Design review of a minibinder against a cupin type-2 domain protein

Target, a cupin type-2 domain-containing protein from Candidatus Lambdaproteobacteria: MALKNNFNDLAYAKMEQGNFGFARASLTQGTGAQRIGCSAYRLEPGKKAFPYHFHHANEEAILVLAGQGVLRIGPEKLAVKPGDYLPFPVGAEYAHQMANEGTETLVYLCFSTLDETEIVEYPDSNKLAVCAGAKPGLRPDQWKLRQIHQKGATVGYYDGEE

Starting binder, 86 residues: MAGLSDETREELEEIAEEMDPESARALRRLLASGEYDSDDIEFSFAADIILEKLEKAAEEGEDSLRDVVEDLMEGSPAAARRRKKR

Computed backbone of the complex, before any changes:
Amino acid sequence: MALKNNFNDLAYAKMEQGNFGFARASLTQGTGAQRIGCSAYRLEPGKKAFPYHFHHANEEAILVLAGQGVLRIGPEKLAVKPGDYLPFPVGAEYAHQMANEGTETLVYLCFSTLDETEIVEYPDSNKLAVCAGAKPGLRPDQWKLRQIHQKGATVGYYDGEE
Amino acid sequence: MAGLSDETREELEEIAEEMDPESARALRRLLASGEYDSDDIEFSFAADIILEKLEKAAEEGEDSLRDVVEDLMEGSPAAARRRKKR
Repeated sequence: MALKNNFNDLAYAKMEQGNFGFARASLTQGTGAQRIGCSAYRLEPGKKAFPYHFHHANEEAILVLAGQGVLRIGPEKLAVKPGDYLPFPVGAEYAHQMANEGTETLVYLCFSTLDETEIVEYPDSNKLAVCAGAKPGLRPDQWKLRQIHQKGATVGYYDGEE
Repeated sequence: MAGLSDETREELEEIAEEMDPESARALRRLLASGEYDSDDIEFSFAADIILEKLEKAAEEGEDSLRDVVEDLMEGSPAAARRRKKR
């Protein structure tokens, strides 16, 4: 069990998909943390981290460490800089997306609560994601429920039932 | 895809055994990512993209898999230092 992690010494996982891209390392992996998670992110110029989204269960926050960014949050767009603390309570008014529209690497920490049942909505694409049984220490393929759906794709309550 | 096939996991472990100790540790931590994360659901979907790239590369052959692994690890500060030492 790790008693400390330094984000300068961790292995980062790099993801790129179109205009999305980041390198990420968990600061809480291997520490025994059960309720407060923390990960470090590096975004290169021109990249966004995740689709614009908000949570129904988990609260998040970002602390900016280096570089410059643009935070889309609710109806606002905010320039962000080192030292900025950016809270994200649950709810549609706190939908958010971090982007690097500058010329330097944007470095930040992302904190989150670790509720195992969650609903996330993606207003730009009218999608939602659901999970259940997402306990700390489980791989996503071990969760009880993990799906993304188009929000308007509902079915009748008794459809398919006999 | 919900995770790597057993075959691909075995191939990645063989690649890790050939790497320097720091790089091997980094790869193994990457493969364990998502087990204990602050952004479980959001990163879990991004991690699917990483796992899909690894699985497809393994189907194409060992050289392709090694190339993808090298690219994945380029985002680390330690990787940048290793490139400068060459």

The site lay largely on the target's strands. The binder's third helix met target M15, F22, H53, Y122, C131, R146 and I148, while its second and fourth helices flanked target residues A11 to K14. All structures and outcomes here are model predictions, and experiments might show otherwise. Each candidate was compared with the parent sequence, the best design up to that point.

Candidate 1. Y36F was predicted to be harmless. In the loop after the binder's second helix, tyrosine had rested on target P136, whereas phenylalanine only grazed target P140. Neither the hydroxyl nor that proline contact seemed essential. The parent sequence was kept.

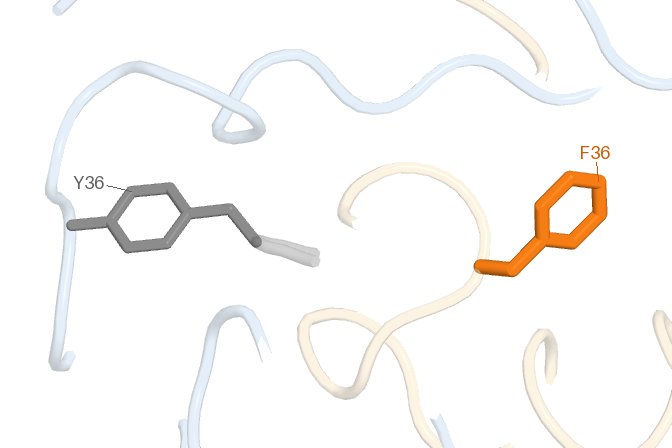
Y36F, with the old binder laid onto the new pose, the old side chain gray and the new one orange; target residues, blue in these close-ups, are too distant to appear. Throughout, dashed lines are the polar contacts of just the one model drawn; the text goes by what most predictions agree on, which may be fewer bonds.

Candidate 2. E74D, in the fourth helix, also came out as harmless in the prediction. Both acids only brushed target K14, so shortening the side chain had little to disturb. The edit was not kept.

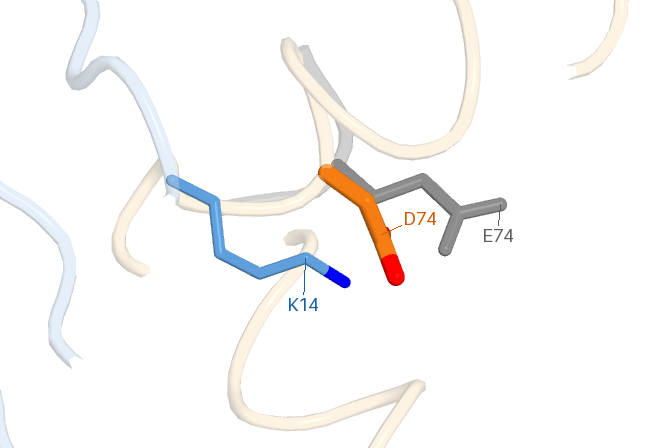
E74D beside target K14.

Candidate 3. The prediction for E35S was neutral. Glutamate in the second helix had lain against target R139, and the smaller, uncharged serine just skimmed target G137, L138 and R139. Binder E74 gained a salt bridge to target K14, which may have offset the loss. The parent sequence stood.

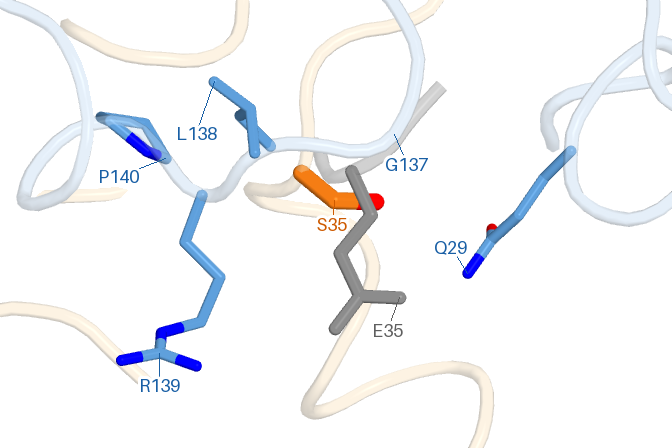
E35S with target Q29 and G137 to P140.

Candidate 4. Y36R, I49P and K53F together were predicted to be severely harmful. Binder Y36 had contacted target P136, I49 had leaned on target Q17, and K53 had hydrogen-bonded to the backbone of target E16. The candidate could not be placed reliably, so its new contacts were unknown. Proline lacks a backbone NH and may have disrupted the third helix, though the arginine also added charge near a basic target loop and the phenylalanine removed a hydrogen-bond donor. All three were dropped.

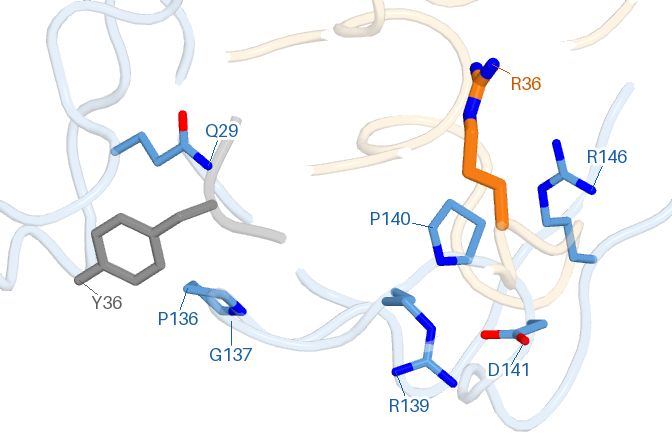
Y36R laid onto the earlier design's pose, near target P136, R139, P140 and D141.

Candidate 5. D39A with I41M was predicted to be harmless. Loop residue D39 had only grazed target R24, S39 and S112, and alanine settled against target L114. At the start of the third helix, isoleucine had touched target C131 and W143; the longer methionine reached target E118, V120 and A129 to C131 but left W143. Broader contact brought no net gain, and neither edit was kept.

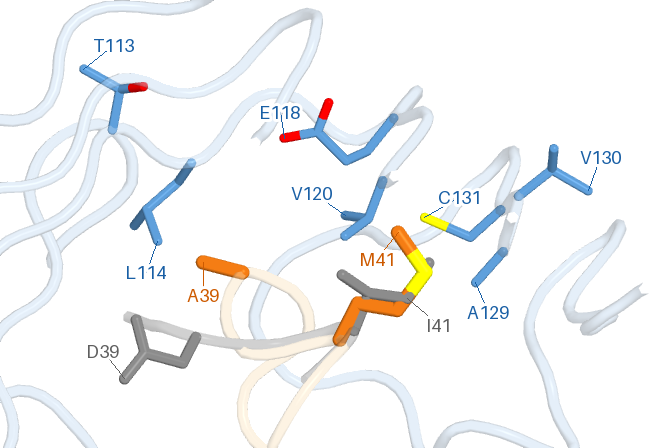
I41M and D39A with target L114, E118, V120 and A129 to C131.

Candidate 6. Harm was predicted for E42Q, F45M and I50N, all in the third helix. Glutamine preserved the glutamate's contacts with target F50, H53 and Y122, including the Y122 hydrogen bond, but lacked its charge. Methionine kept the phenylalanine's contacts with target R146 and I148 but lost target A129. Asparagine traded isoleucine's packing on target M15 for a hydrogen bond to the target K14 backbone. Reduced nonpolar packing was a plausible cause, although no edit was isolated. The set was discarded.

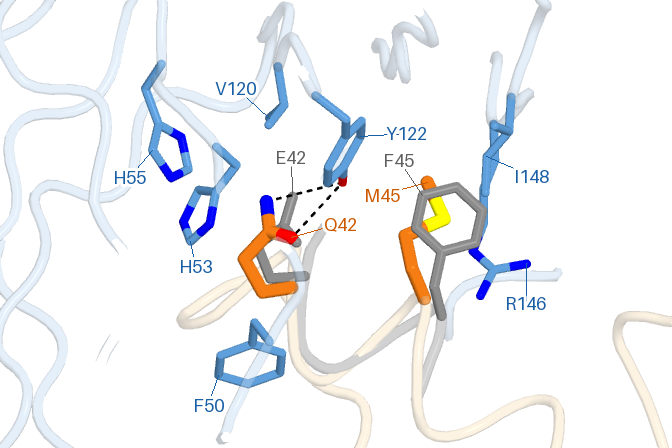
E42Q and F45M with target F50, H53, Y122, R146 and I148.

Candidate 7. L30W, A32I and D37N were predicted to be harmless as a group. In the second helix, tryptophan lay on target A13 as leucine had, while position 32 lost its backbone hydrogen bond to target Q29. In the following loop, aspartate had paired with target R24 and bonded to target S26. The uncharged asparagine instead met target W143 and the backbone of target A134 and K135, suggesting a loop able to exchange partners. The parent sequence was unchanged.

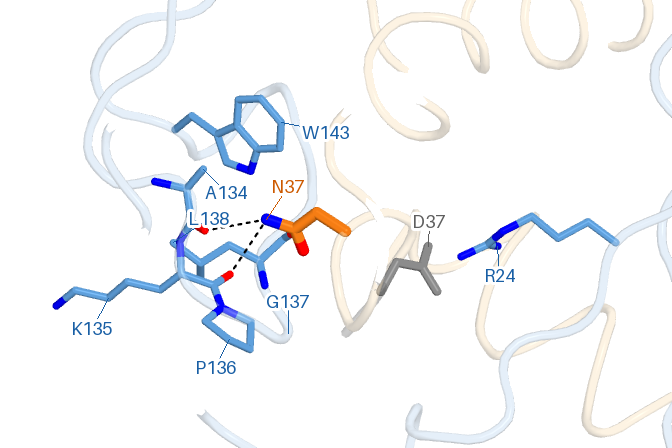
D37N with target R24, A134, K135 and W143.

Candidate 8. D71S made no predicted difference. Aspartate in the fourth helix had formed a salt bridge with target K14, which serine scarcely reached. That ion pair appeared dispensable, perhaps because water competes well for such charges. The edit was left out.

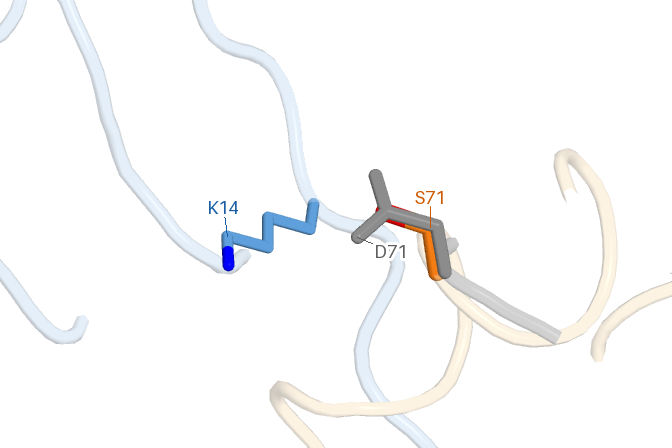
D71S beside target K14.

Candidate 9. F45Y, I49H and I50Y, again in the third helix, were predicted to be harmful. Y45 retained target A129, R146 and I148 and added a hydrogen bond to the target V130 backbone. H49 bonded to target Q17 where isoleucine had packed, and Y50 stayed on target M15. However, the binder shifted and its D71 lost the salt bridge to target K14. Since candidate 8 had tolerated that loss, a poorer fit of the bulkier, more polar helix face seemed the likelier explanation. None was kept.

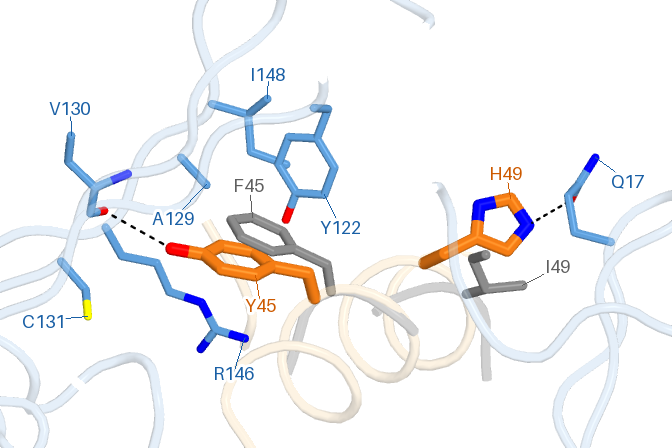
F45Y and I49H with target Q17, A129, V130, R146 and I148.

Candidate 10. S33N with F45W was predicted to be helpful. In the second helix, serine had grazed target Q29, and asparagine made no lasting contact. Tryptophan held the phenylalanine's partners, target A129, R146 and I148, and added target Q147. Its broad ring plausibly covered this strand surface better, though it was not tested alone. Binder L30 also gained target A11 and Y12, while binder A26 lost target A11. Both edits entered the parent sequence.

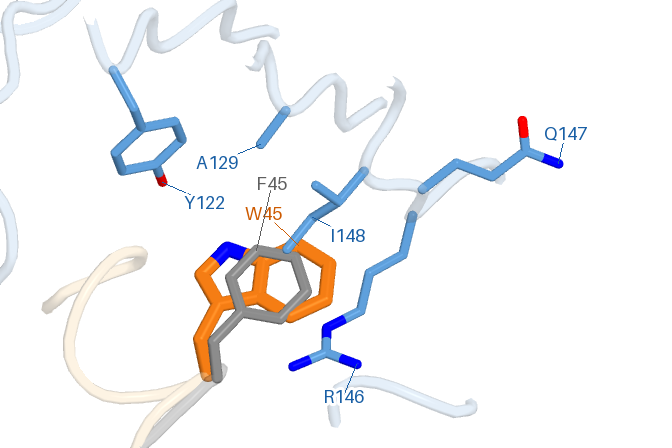
F45W with target Y122, A129 and R146 to I148.

Candidate 11. The combination of G3S, R29K and S44N proved harmful in the prediction. Position 3, near the binder's N-terminus, had no stable contact either way. In the second helix, arginine had hydrogen-bonded to the backbone of target S26 and Q29, whereas lysine merely lay against Q29. In the third helix, asparagine kept serine's contact with target W143 and its backbone bond to target R146, but lost a second bond to R146. Binder L30 also came away from target A11 to A13. Arginine's several hydrogen-bond donors may have been holding the second helix in place. The parent sequence was retained.

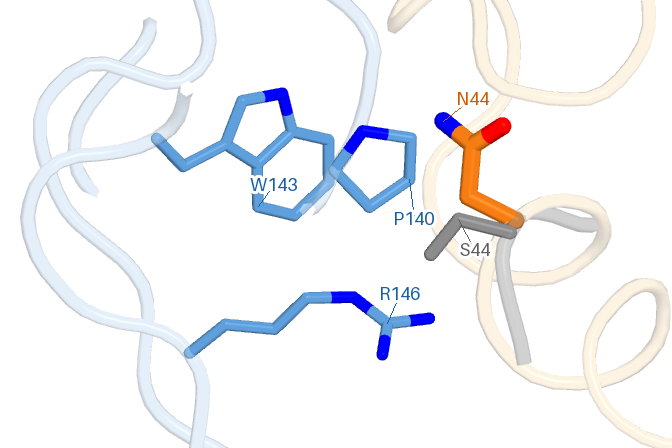
S44N with target P140, W143 and R146.

Candidate 12. S38W was predicted to be harmless. The loop serine had lightly touched target L114, A134 to G137 and W143, but tryptophan found no steady partner. Its bulk apparently added nothing, and it was not adopted.

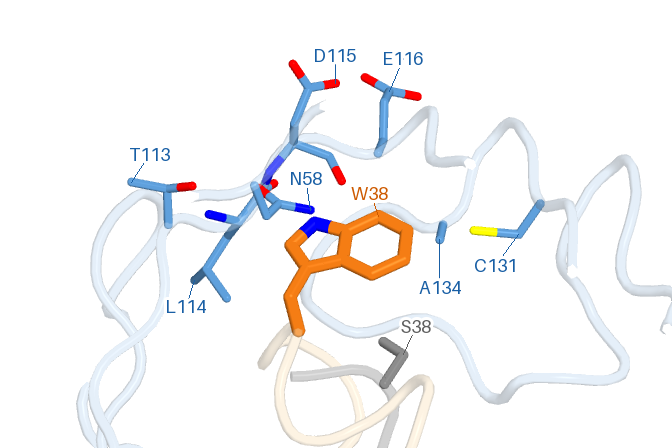
S38W, with the old binder laid onto the new pose, near target L114, D115, C131 and A134.

Candidate 13. On its own, L30I was predicted to be helpful. Both residues lay on target A11, Y12 and A13 from the second helix, so the contacts did not explain the gain. Isoleucine's branch near the backbone may have fitted these residues more closely. It joined the parent sequence.

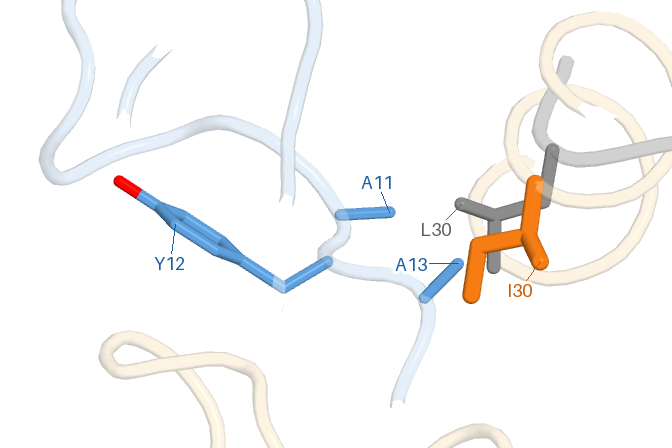
L30I against target A11, Y12 and A13.

Candidate 14. A helpful effect was predicted for G3S, I41L and S76T. S3 just reached target D141, where glycine had made no steady contact. Leucine kept the isoleucine's current partners, target E118, C131 and W143. In the loop after the fourth helix, threonine preserved serine's hydrogen bond to the target Y12 backbone and added packing on target A11, plausibly through its extra methyl. Binder S38 also gained target A134, and binder D40 gained target R24 and S39. The credit could not be divided, and all three edits were carried forward.

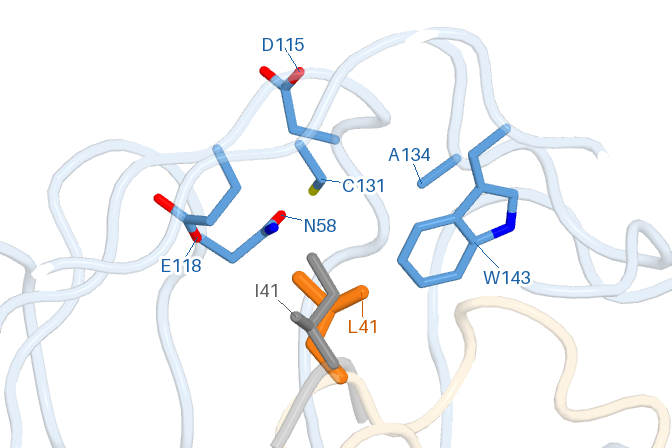
I41L with target E118, C131, A134 and W143.

Candidate 15. G34I, in the second helix, was neutral by prediction. Neither residue held a target contact. Elsewhere, gains such as a salt bridge from binder D6 to target R139 came with losses such as binder I30 leaving target A11 and Y12. The edit was not kept.

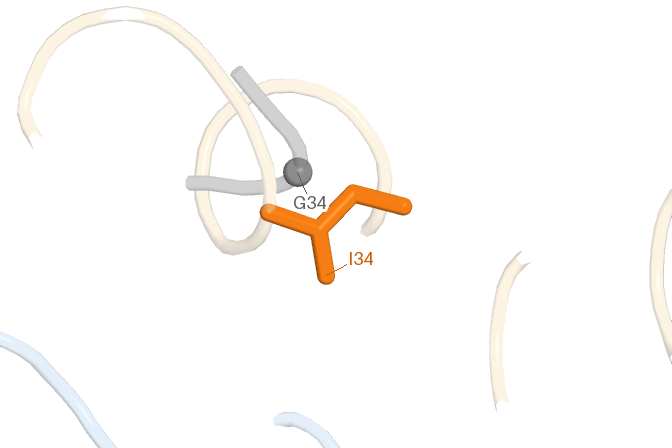
G34I, with no target residue close enough to be drawn.

Candidate 16. S44N alone was predicted to be harmless. In this parent sequence, serine made only its backbone hydrogen bond to target R146. Asparagine added another bond to R146 and packing on target W143, while binder A46 lost target M15. With S44N tolerated here and G3S present in a helpful set, R29K became the main suspect in candidate 11, although the backgrounds differed. The parent sequence stood.

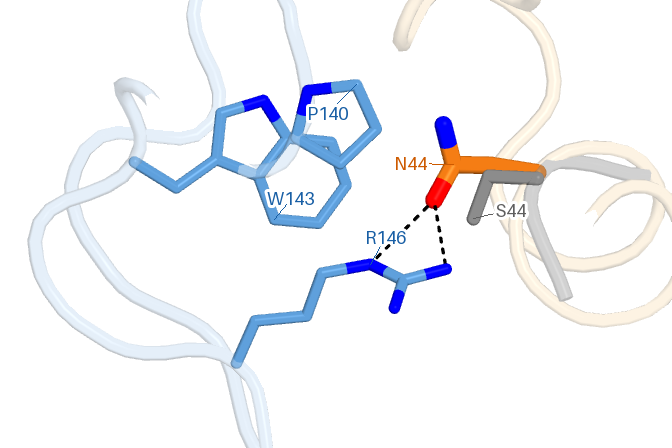
S44N alone, with target P140, W143 and R146.

The best design was candidate 14, which carried G3S, L30I, S33N, I41L, F45W and S76T. It was predicted to be far better than the start, with a confidently modelled interface.

Final binder: MASLSDETREELEEIAEEMDPESARALRRILANGEYDSDDLEFSWAADIILEKLEKAAEEGEDSLRDVVEDLMEGTPAAARRRKKR

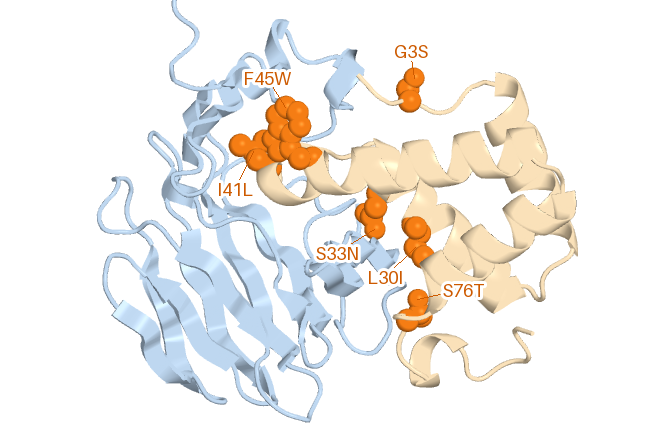
The final complex, with the target pale blue, the binder pale orange and side chains that differ from the start as orange spheres.

The predictions favored an intact third helix with a largely nonpolar face: leucine at 41 against target C131 and W143, phenylalanine at 43 on target F22 and R24, tryptophan at 45 across target A129 and R146 to I148, and alanine at 46 and isoleucine at 50 on target M15. Polar contacts came from binder E42 to target Y122, D48 to target R146 and K53 to the target E16 backbone, though none was tested alone. Along target A11 to A13, they favored isoleucine at binder position 30, the only gain traced to a single edit, with threonine at 76 and arginine at 29 nearby. Binder positions 34 to 39, 44, 71 and 74 tolerated various changes without benefit. The edits to avoid, each seen only in combination, were proline within the third helix, methionine or tyrosine at 45, more polar residues at 49 and 50, and lysine at 29.